Minibinder substitutions against a Flavobacteriales ABC transporter ATPase

The target is an ABC transporter ATPase from a Flavobacteriales bacterium, possibly just one domain of it.

Target sequence: MLVDFNTISDESRLWVYGSESNLTNDQQAVISSKISEYLKTWDYHKNPLTASLIIKEDRFIIIALDDSEFGVGGCSIDSLQRIIQELEQELSISLLNRLNIFFRIDNMIRCVSTLKLSEHANNETLFYDLTIQKKNELSNWLKPIEEGWCANFIQ

Starting binder sequence: SMEELKKKVKRLKFFLEFAGKFAGPDLKSEVRSLIRQAEELSKETDEKVMAEKAKKLYDRAEELYEKQR

Predicted structure:
């Protein structure tokens, strides 16, 4: 069952995907349609799962699952990855590069590899933590690099 | 400076370890080899030798990044 993102439980499990480039309105419409269609089919042993989707800052695709009663199986997670890969191919965009960091400089979002992070950012630079696991972590997902998982790539 | 080179090698090692977490089976052996090279390089005492080897290792790390994209 697909619900509005504001209404899904704050304890919901999250998957976050970051686009290396800004998403156009047309790209966002294609992404939203394809993922929403898939999320409507999510179930656990024929029990419909409550899920949601939002696209933030023309960059981040965020999928939420209310797993309070039923969890999602590994096959469903693999199918979600395949949907994202299909979107990458259809739109010629990159959504799955785990070696990248997203951060803010001059009111713009930049994306660089962890290999090059020290050349573009410092400990105080705010970055988007795409590794958050629950909806309630979204309120604090933009944080200084020194407070996040990528601090060692600067020091 | 030697201090700056040591910092670059340390960051390079962190990148290789991080990339290794996501590397497919066909790249894991290469990543482990590059990590060992970074470890050996951190012990280098000749600044010129360290700089030359660090540049080569950085280029290999960039190639690894592109393979994993």
């Amino acid at each position: 069952m697909l619900v509005d993102f504001n209404t899904i439980s704050d304890e919901s499990r999250l998957w976050v995907y970051g686009s290396e480039s800004n998403l156009t309105n047309d790209q966002q419409a294609v992404i939203s349609s394809k993922i929403s269609e898939y999320l409507k089919t999510w179930d656990y042993h024929k029990n419909p799962l409550t899920a949601s989707l939002i696209i933030k800052e023309d960059r981040f695709i965020i999928i939420a699952l209310d797993d309070s009663e039923f969890g999602v199986g590994g096959c469903s997670i693999d199918s979600l990855q395949r949907i994202i890969q299909e979107l990458e191919q259809e739109l010629s965009i990159s959504l799955l590069n785990r070696l990248n960091i997203f951060f803010r400089i001059d009111n713009m979002i930049r994306c660089v590899s962890t290999l090059k992070l020290s050349e573009h950012a410092n400990n105080e630079t705010l970055f988007y933590d795409l590794t958050i696991q629950k909806k309630n972590e979204l309120s604090n997902w933009l944080k200084p690099i020194e407070e996040g998982w990528c601090a060692n790539f600067i020091q | 400076s030697m201090e700056e080179l040591k910092k670059k090698v340390k960051r390079l090692k962190f990148f290789l370890e991080f990339a290794g977490k996501f590397a497919g089976p066909d790249l894991k052996s290469e990543v482990r080899s590059l990590i060992r090279q970074a470890e050996e390089l951190s012990k280098e005492t000749d600044e010129k030798v360290m700089a030359e080897k660090a540049k080569k290792l950085y280029d290999r790390a960039e190639e690894l990044y592109e393979k994993q994209r």

Every structure and outcome here is a computer prediction, not a laboratory measurement.

Step 1. Swap in Lys7Arg and the binder is predicted to bind about as well as the starting sequence, our initial working design. Position 7 is in the binder's first helix, and neither side chain makes a lasting contact with the target. Trading one positive residue for another probably gives the target little to notice. Lys7 stays.

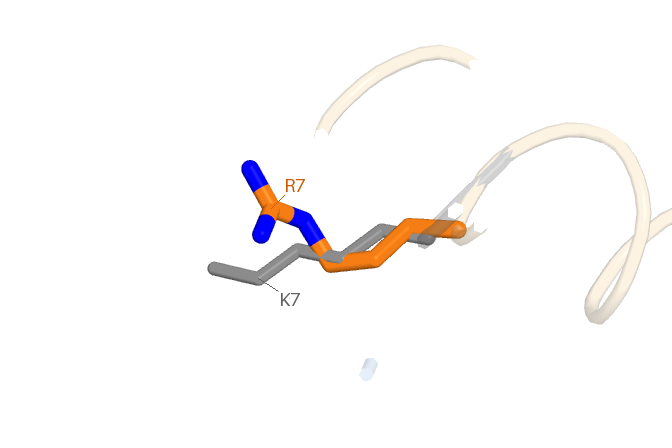
Lys7Arg, with no target residue near enough to draw; close-ups show the old side chain in gray, the new one in orange and target residues in blue. In every panel, a dashed line is a polar contact in that particular model; the text follows the consensus of the predictions, so the two can differ.

Step 2. Compared with the working design, the binder carrying Tyr65Trp shows a large loss of predicted affinity. Tyr65, in the third helix, hydrogen bonds to target Asn97 and Asn100 and rests against Leu99 and Ser113. Tryptophan keeps these partners, though its bond to Asn97 involves backbone. Binder Phe22 and Gln68 pick up contacts, while binder Glu62 loses target Leu115. The larger ring may be shifting the helix to make room for itself. Tyr65 is kept.

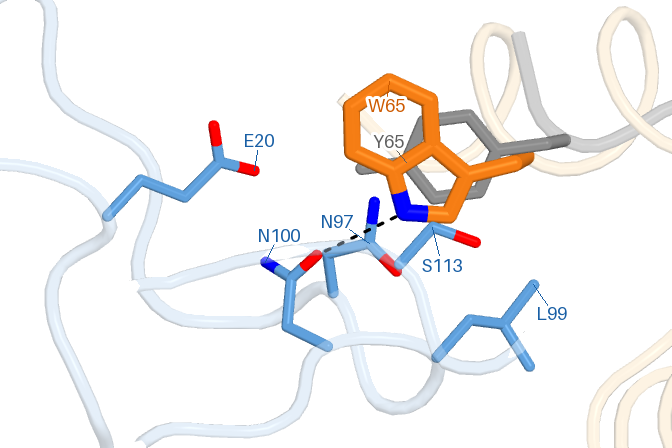
Tyr65Trp with target Glu20, Asn97, Leu99, Asn100 and Ser113.

Step 3. Versus the working design, the Phe14Leu variant is predicted to be the stronger binder. Both residues reach from the first helix to Asn152 and Phe153 in a target helix, so the contacts alone don't explain the gain. Leucine is still hydrophobic, and its smaller, more flexible side chain may settle there more comfortably than a rigid ring. Leu14 joins the working design.

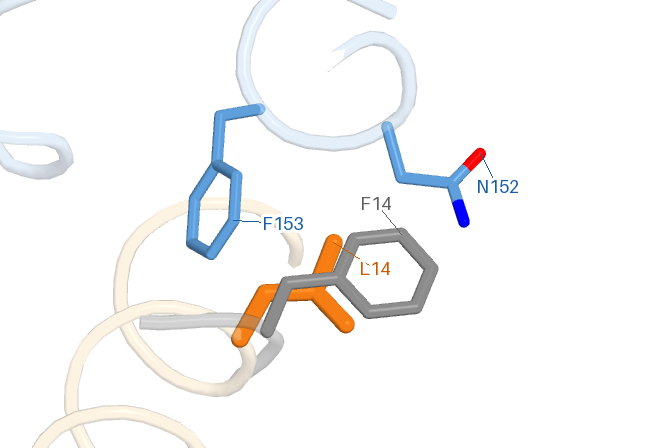
Phe14Leu beside target Asn152 and Phe153.

Step 4. The binder with Phe18Trp is predicted to underperform the working design badly. Phe18, in the first helix, sits in a largely hydrophobic patch formed by target Leu99, Thr114, Trp149 and Phe153. Tryptophan adds a hydrogen bond to the backbone of target Arg98 but gives up Thr114. Binder Arg11 also loses target Ile154, and binder Tyr65 loses its bond to target Asn97. The site seems to suit a plain phenyl ring better than a larger one with a polar group, so Phe18 remains.

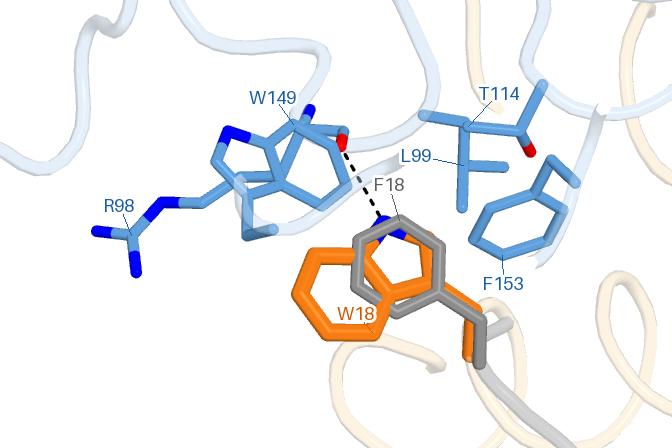
Phe18Trp among target Arg98, Leu99, Thr114, Trp149 and Phe153.

Step 5. Modeling suggests that, with Phe15Tyr, the binder loses affinity for the target. Phe15, also in the first helix, lies against target Leu99, Thr114 and Leu115. Tyrosine holds on to the last two but lets go of Leu99, while binder Arg11 gains a contact with target Gln155. The added hydroxyl finds no hydrogen bond partner on the target and probably sits poorly between the leucines. The working design keeps Phe15.

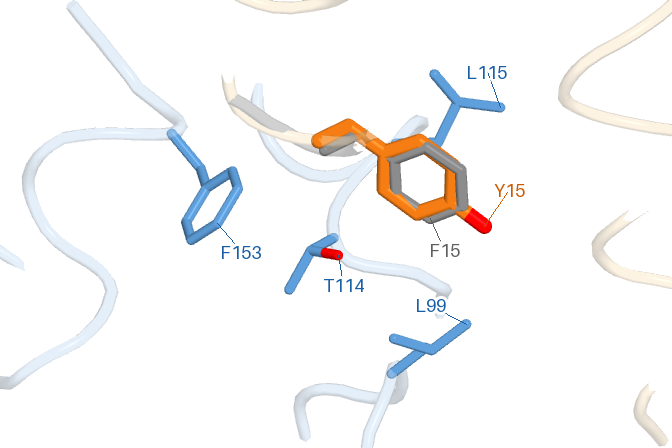
Phe15Tyr with target Leu99, Thr114, Leu115 and Phe153.

Step 6. Tyr65Trp, now made alongside Leu14, is predicted to destabilize the complex greatly. Tryptophan again reaches target Asn97, Leu99, Asn100 and Ser113, and binder Gln68 again picks up Asn97. This time the lost contact is between binder Arg11 and target Ile154. Since the side effects differ from step 2 while the result repeats, the fit of the ring itself is the likelier problem. Tyr65 stays.

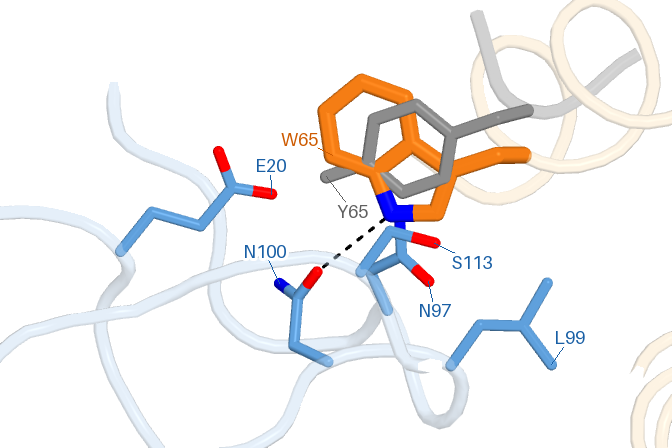
Tyr65Trp in the Leu14 binder, with target Glu20, Asn97, Leu99, Asn100 and Ser113.

Step 7. Swap in Phe18Tyr and the binder ends up much weaker than the working design in the prediction. Tyrosine retains all the target partners of Phe18 and, like tryptophan, hydrogen bonds to the backbone of target Arg98. Binder Arg11 loses target Ile154. Both replacements put extra size and a polar group into a greasy site, and the new bond apparently cannot repay that cost. Phe18 is retained.

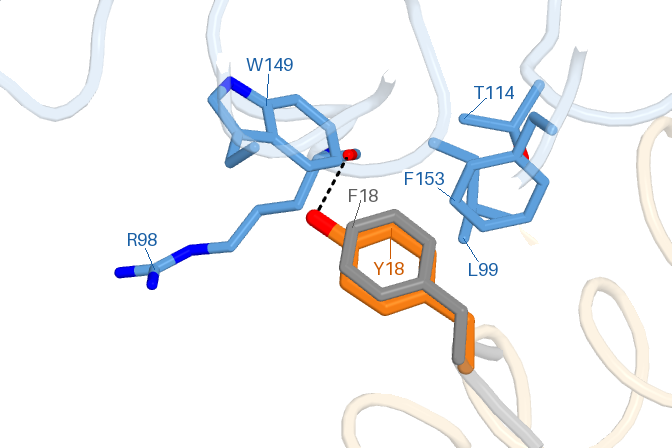
Phe18Tyr among target Arg98, Leu99, Thr114, Trp149 and Phe153.

Step 8. Compared with the working design, the binder carrying Phe15Leu shows a steep drop in predicted affinity. The model can no longer place the binder reliably, so there are no new contacts to read. Leucine may simply be too small to span target Leu99, Thr114 and Leu115. Taken with step 5, this suggests that the position needs a full ring and prefers a nonpolar one. Phe15 stays.

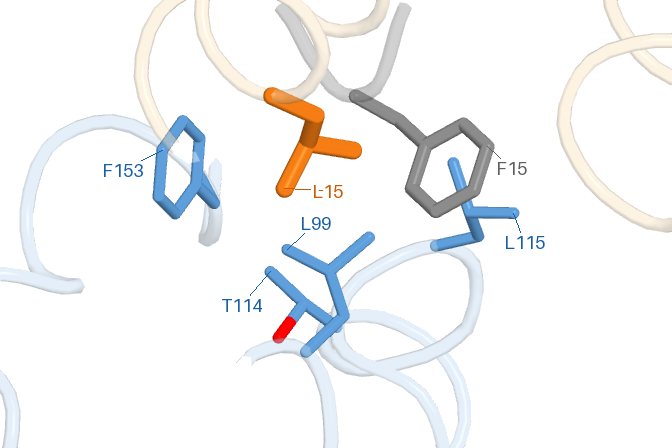
Phe15Leu with target Leu99, Thr114, Leu115 and Phe153.

Step 9. Versus the working design, the Tyr65Gln variant is predicted to be by far the weaker binder. Glutamine hydrogen bonds to target Asn97, Asn100 and Ser113 and still touches Leu99, which looks fine locally. However, binder Tyr58 loses its bond to target Glu119, binder Ala61 loses target Leu115, and binder Arg11 loses target Ile154. Tyrosine probably seats the third helix in a way that neither a flexible amide nor a bulkier ring can copy, and it is kept.

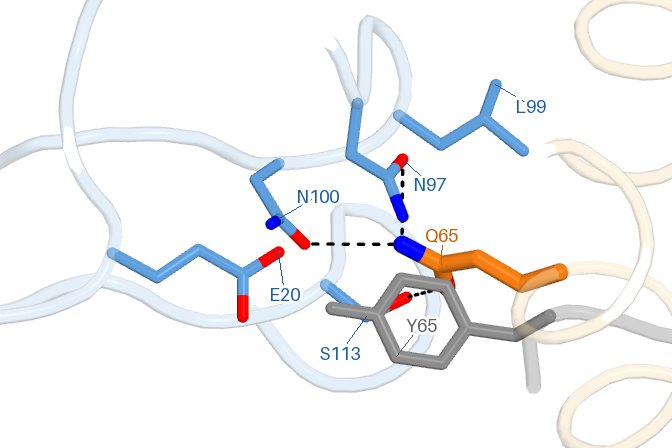
Tyr65Gln with target Glu20, Asn97, Leu99, Asn100 and Ser113.

Step 10. The binder with Arg69Val falls far short of the working design in predicted binding. Arg69, the binder's last residue, lies just past the third helix and forms a salt bridge with target Glu20. Valine is short and uncharged, and only grazes target Leu99. Binder Tyr65 and Gln68 make new contacts with target Asn97 and Ser94, respectively, but binder Tyr58 loses target Glu119 and binder Arg11 loses target Phe153 and Ile154. Such distant changes suggest that the salt bridge helps orient the whole binder. Arg69 remains.

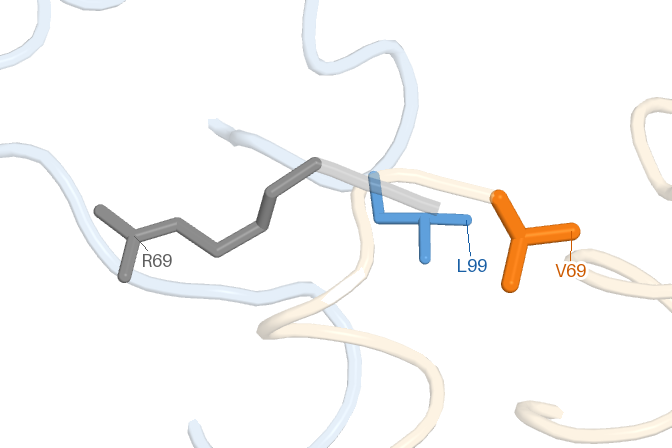
Arg69Val near target Leu99, with the old binder laid onto the new pose.

Step 11. Modeling suggests that, with Leu12Lys, the binder loses a great deal of affinity, and no dependable bound arrangement emerges. Leu12, in the first helix, only brushes target Leu115, so its direct contact hardly accounts for the size of the effect. A charge here may disturb the binder's own hydrophobic packing, or be unwelcome so close to the target's leucine. Leu12 is kept.

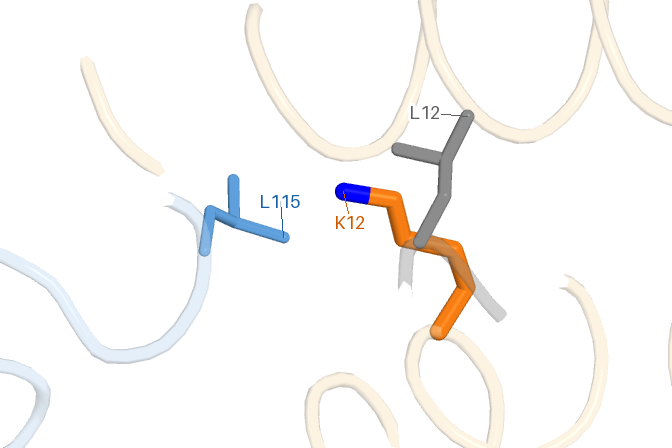
Leu12Lys next to target Leu115.

Step 12. Leu14Val is predicted to destabilize the complex relative to the working design. Valine still meets target Asn152 and Phe153, but nearby binder Arg11 loses its hydrogen bond to target Ser118 and its contacts with Phe153 and Ile154. So the lesson of step 3 is not simply that smaller is better. Leucine seems to have the right reach, whereas valine is shorter and less at home in a helix. Leu14 stays.

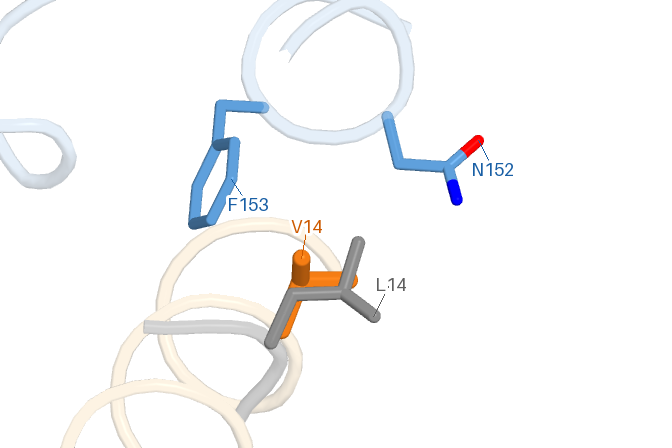
Leu14Val beside target Asn152 and Phe153.

Step 13. Swap in Phe22Glu and the binder is expected to bind more weakly than the working design. Phe22, in the first helix, lies against Arg98 and Leu99 of a target loop. Glutamate touches both and adds a salt bridge to Arg98. That pairing probably earns less than it costs, since a charged group must shed water and covers a leucine less well than a ring does. Phe22 remains.

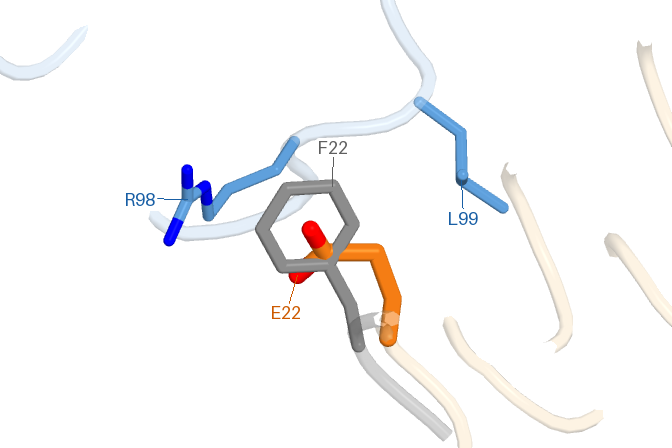
Phe22Glu with target Arg98 and Leu99.

Step 14. Compared with the working design, the binder carrying Gln68Met shows a gain in predicted affinity. Gln68, at the end of the third helix, has only a glancing contact with target Leu99. Methionine is similar in length but nonpolar, and it settles properly against that leucine, which plausibly explains the gain. Binder Arg11 loses target Ile154 here too, so that loss alone is a poor explanation for the earlier setbacks. Met68 is carried forward with Leu14.

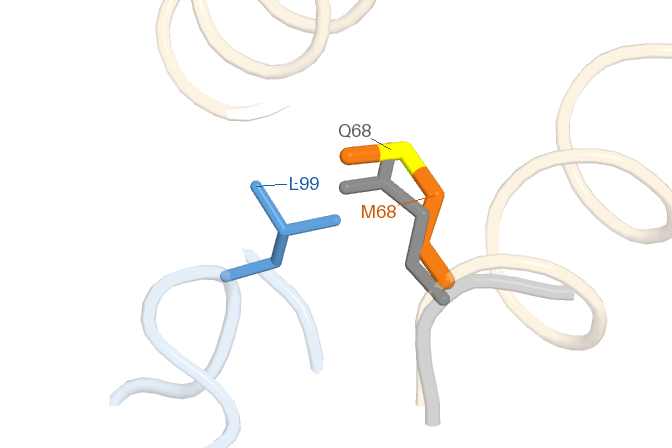
Gln68Met against target Leu99.

Step 15. Versus the working design, the Lys6Arg variant is predicted to be about an equally good binder. Like its neighbor Lys7 in the first helix, binder residue 6 has no persistent contact with the target before or after the substitution, and the charge is conserved. Lys6 stays.

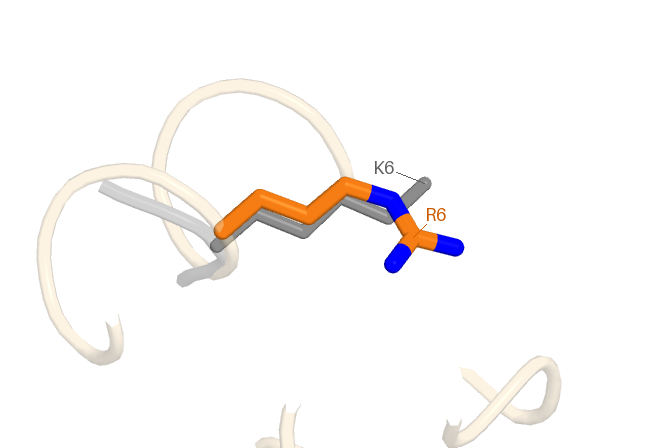
Lys6Arg, with no target residue near enough to draw.

Step 16. The binder with Leu12Ile is predicted to outbind the working design. Isoleucine skims target Leu115 just as leucine does, and the only addition is that binder Glu62 now rests against target Lys116, its salt bridge partner. The contacts leave the gain largely unexplained. Unlike lysine, isoleucine keeps the position hydrophobic, and its different branching may adjust how the binder's helices sit. Ile12 is adopted.

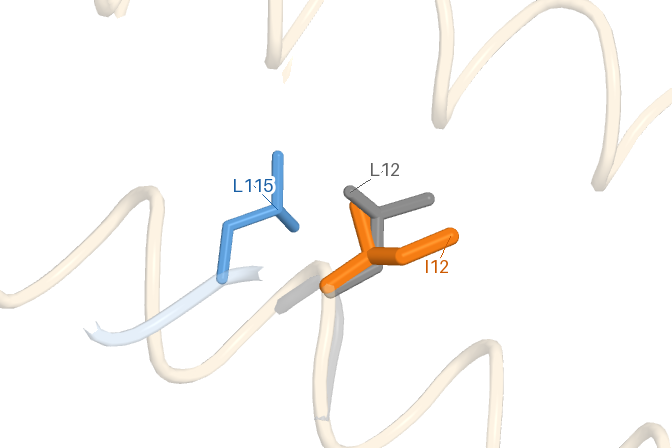
Leu12Ile next to target Leu115.

The best design overall is therefore Leu12Ile+Phe14Leu+Gln68Met. It is predicted to bind far better than the starting sequence, and its interface is modeled with confidence.

Final binder sequence: SMEELKKKVKRIKLFLEFAGKFAGPDLKSEVRSLIRQAEELSKETDEKVMAEKAKKLYDRAEELYEKMR

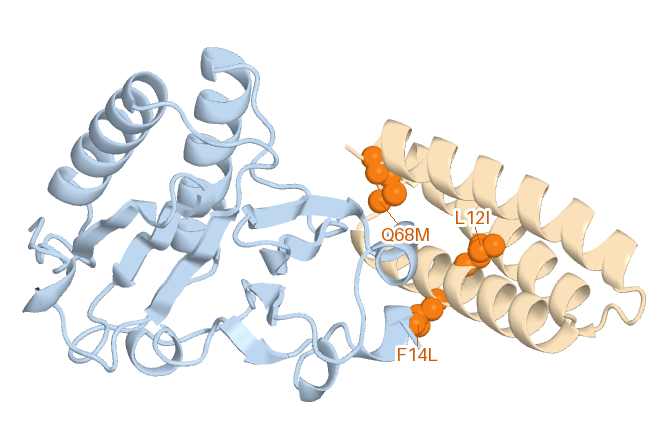
The whole final complex, with the target in pale blue, the binder in pale orange and the side chains of Leu12Ile+Phe14Leu+Gln68Met as orange spheres.

For this target, the predictions favor a closely fitted hydrophobic center around its Leu99, Thr114, Leu115, Trp149 and Phe153. On the binder, that means phenylalanine at 15 and 18, leucine at 14 and a hydrophobic residue at 12, with isoleucine the best of those tried. Binder Phe22 and Met68 add further nonpolar cover for target Leu99.

Around that center, the predictions favor binder Tyr65 for its ring and its bonds to target Asn97 and Asn100, and binder Arg69 for its salt bridge to target Glu20. Binder Arg11, Tyr58 and Glu62 also make polar links, to the target's Gln155 backbone, Glu119 and Lys116 respectively, though no substitution tests them. Lysine and arginine look interchangeable at binder positions 6 and 7.

What the predictions disfavor in the binder is a larger or more polar ring at 15 or 18, shrinking 15 to leucine or 14 to valine, lysine at 12, glutamate at 22, and replacing Tyr65 or Arg69. Be especially wary of gaining a hydrogen bond or salt bridge at the expense of a well-fitting aromatic side chain, because that trade lowers predicted binding at positions 18, 22 and 65.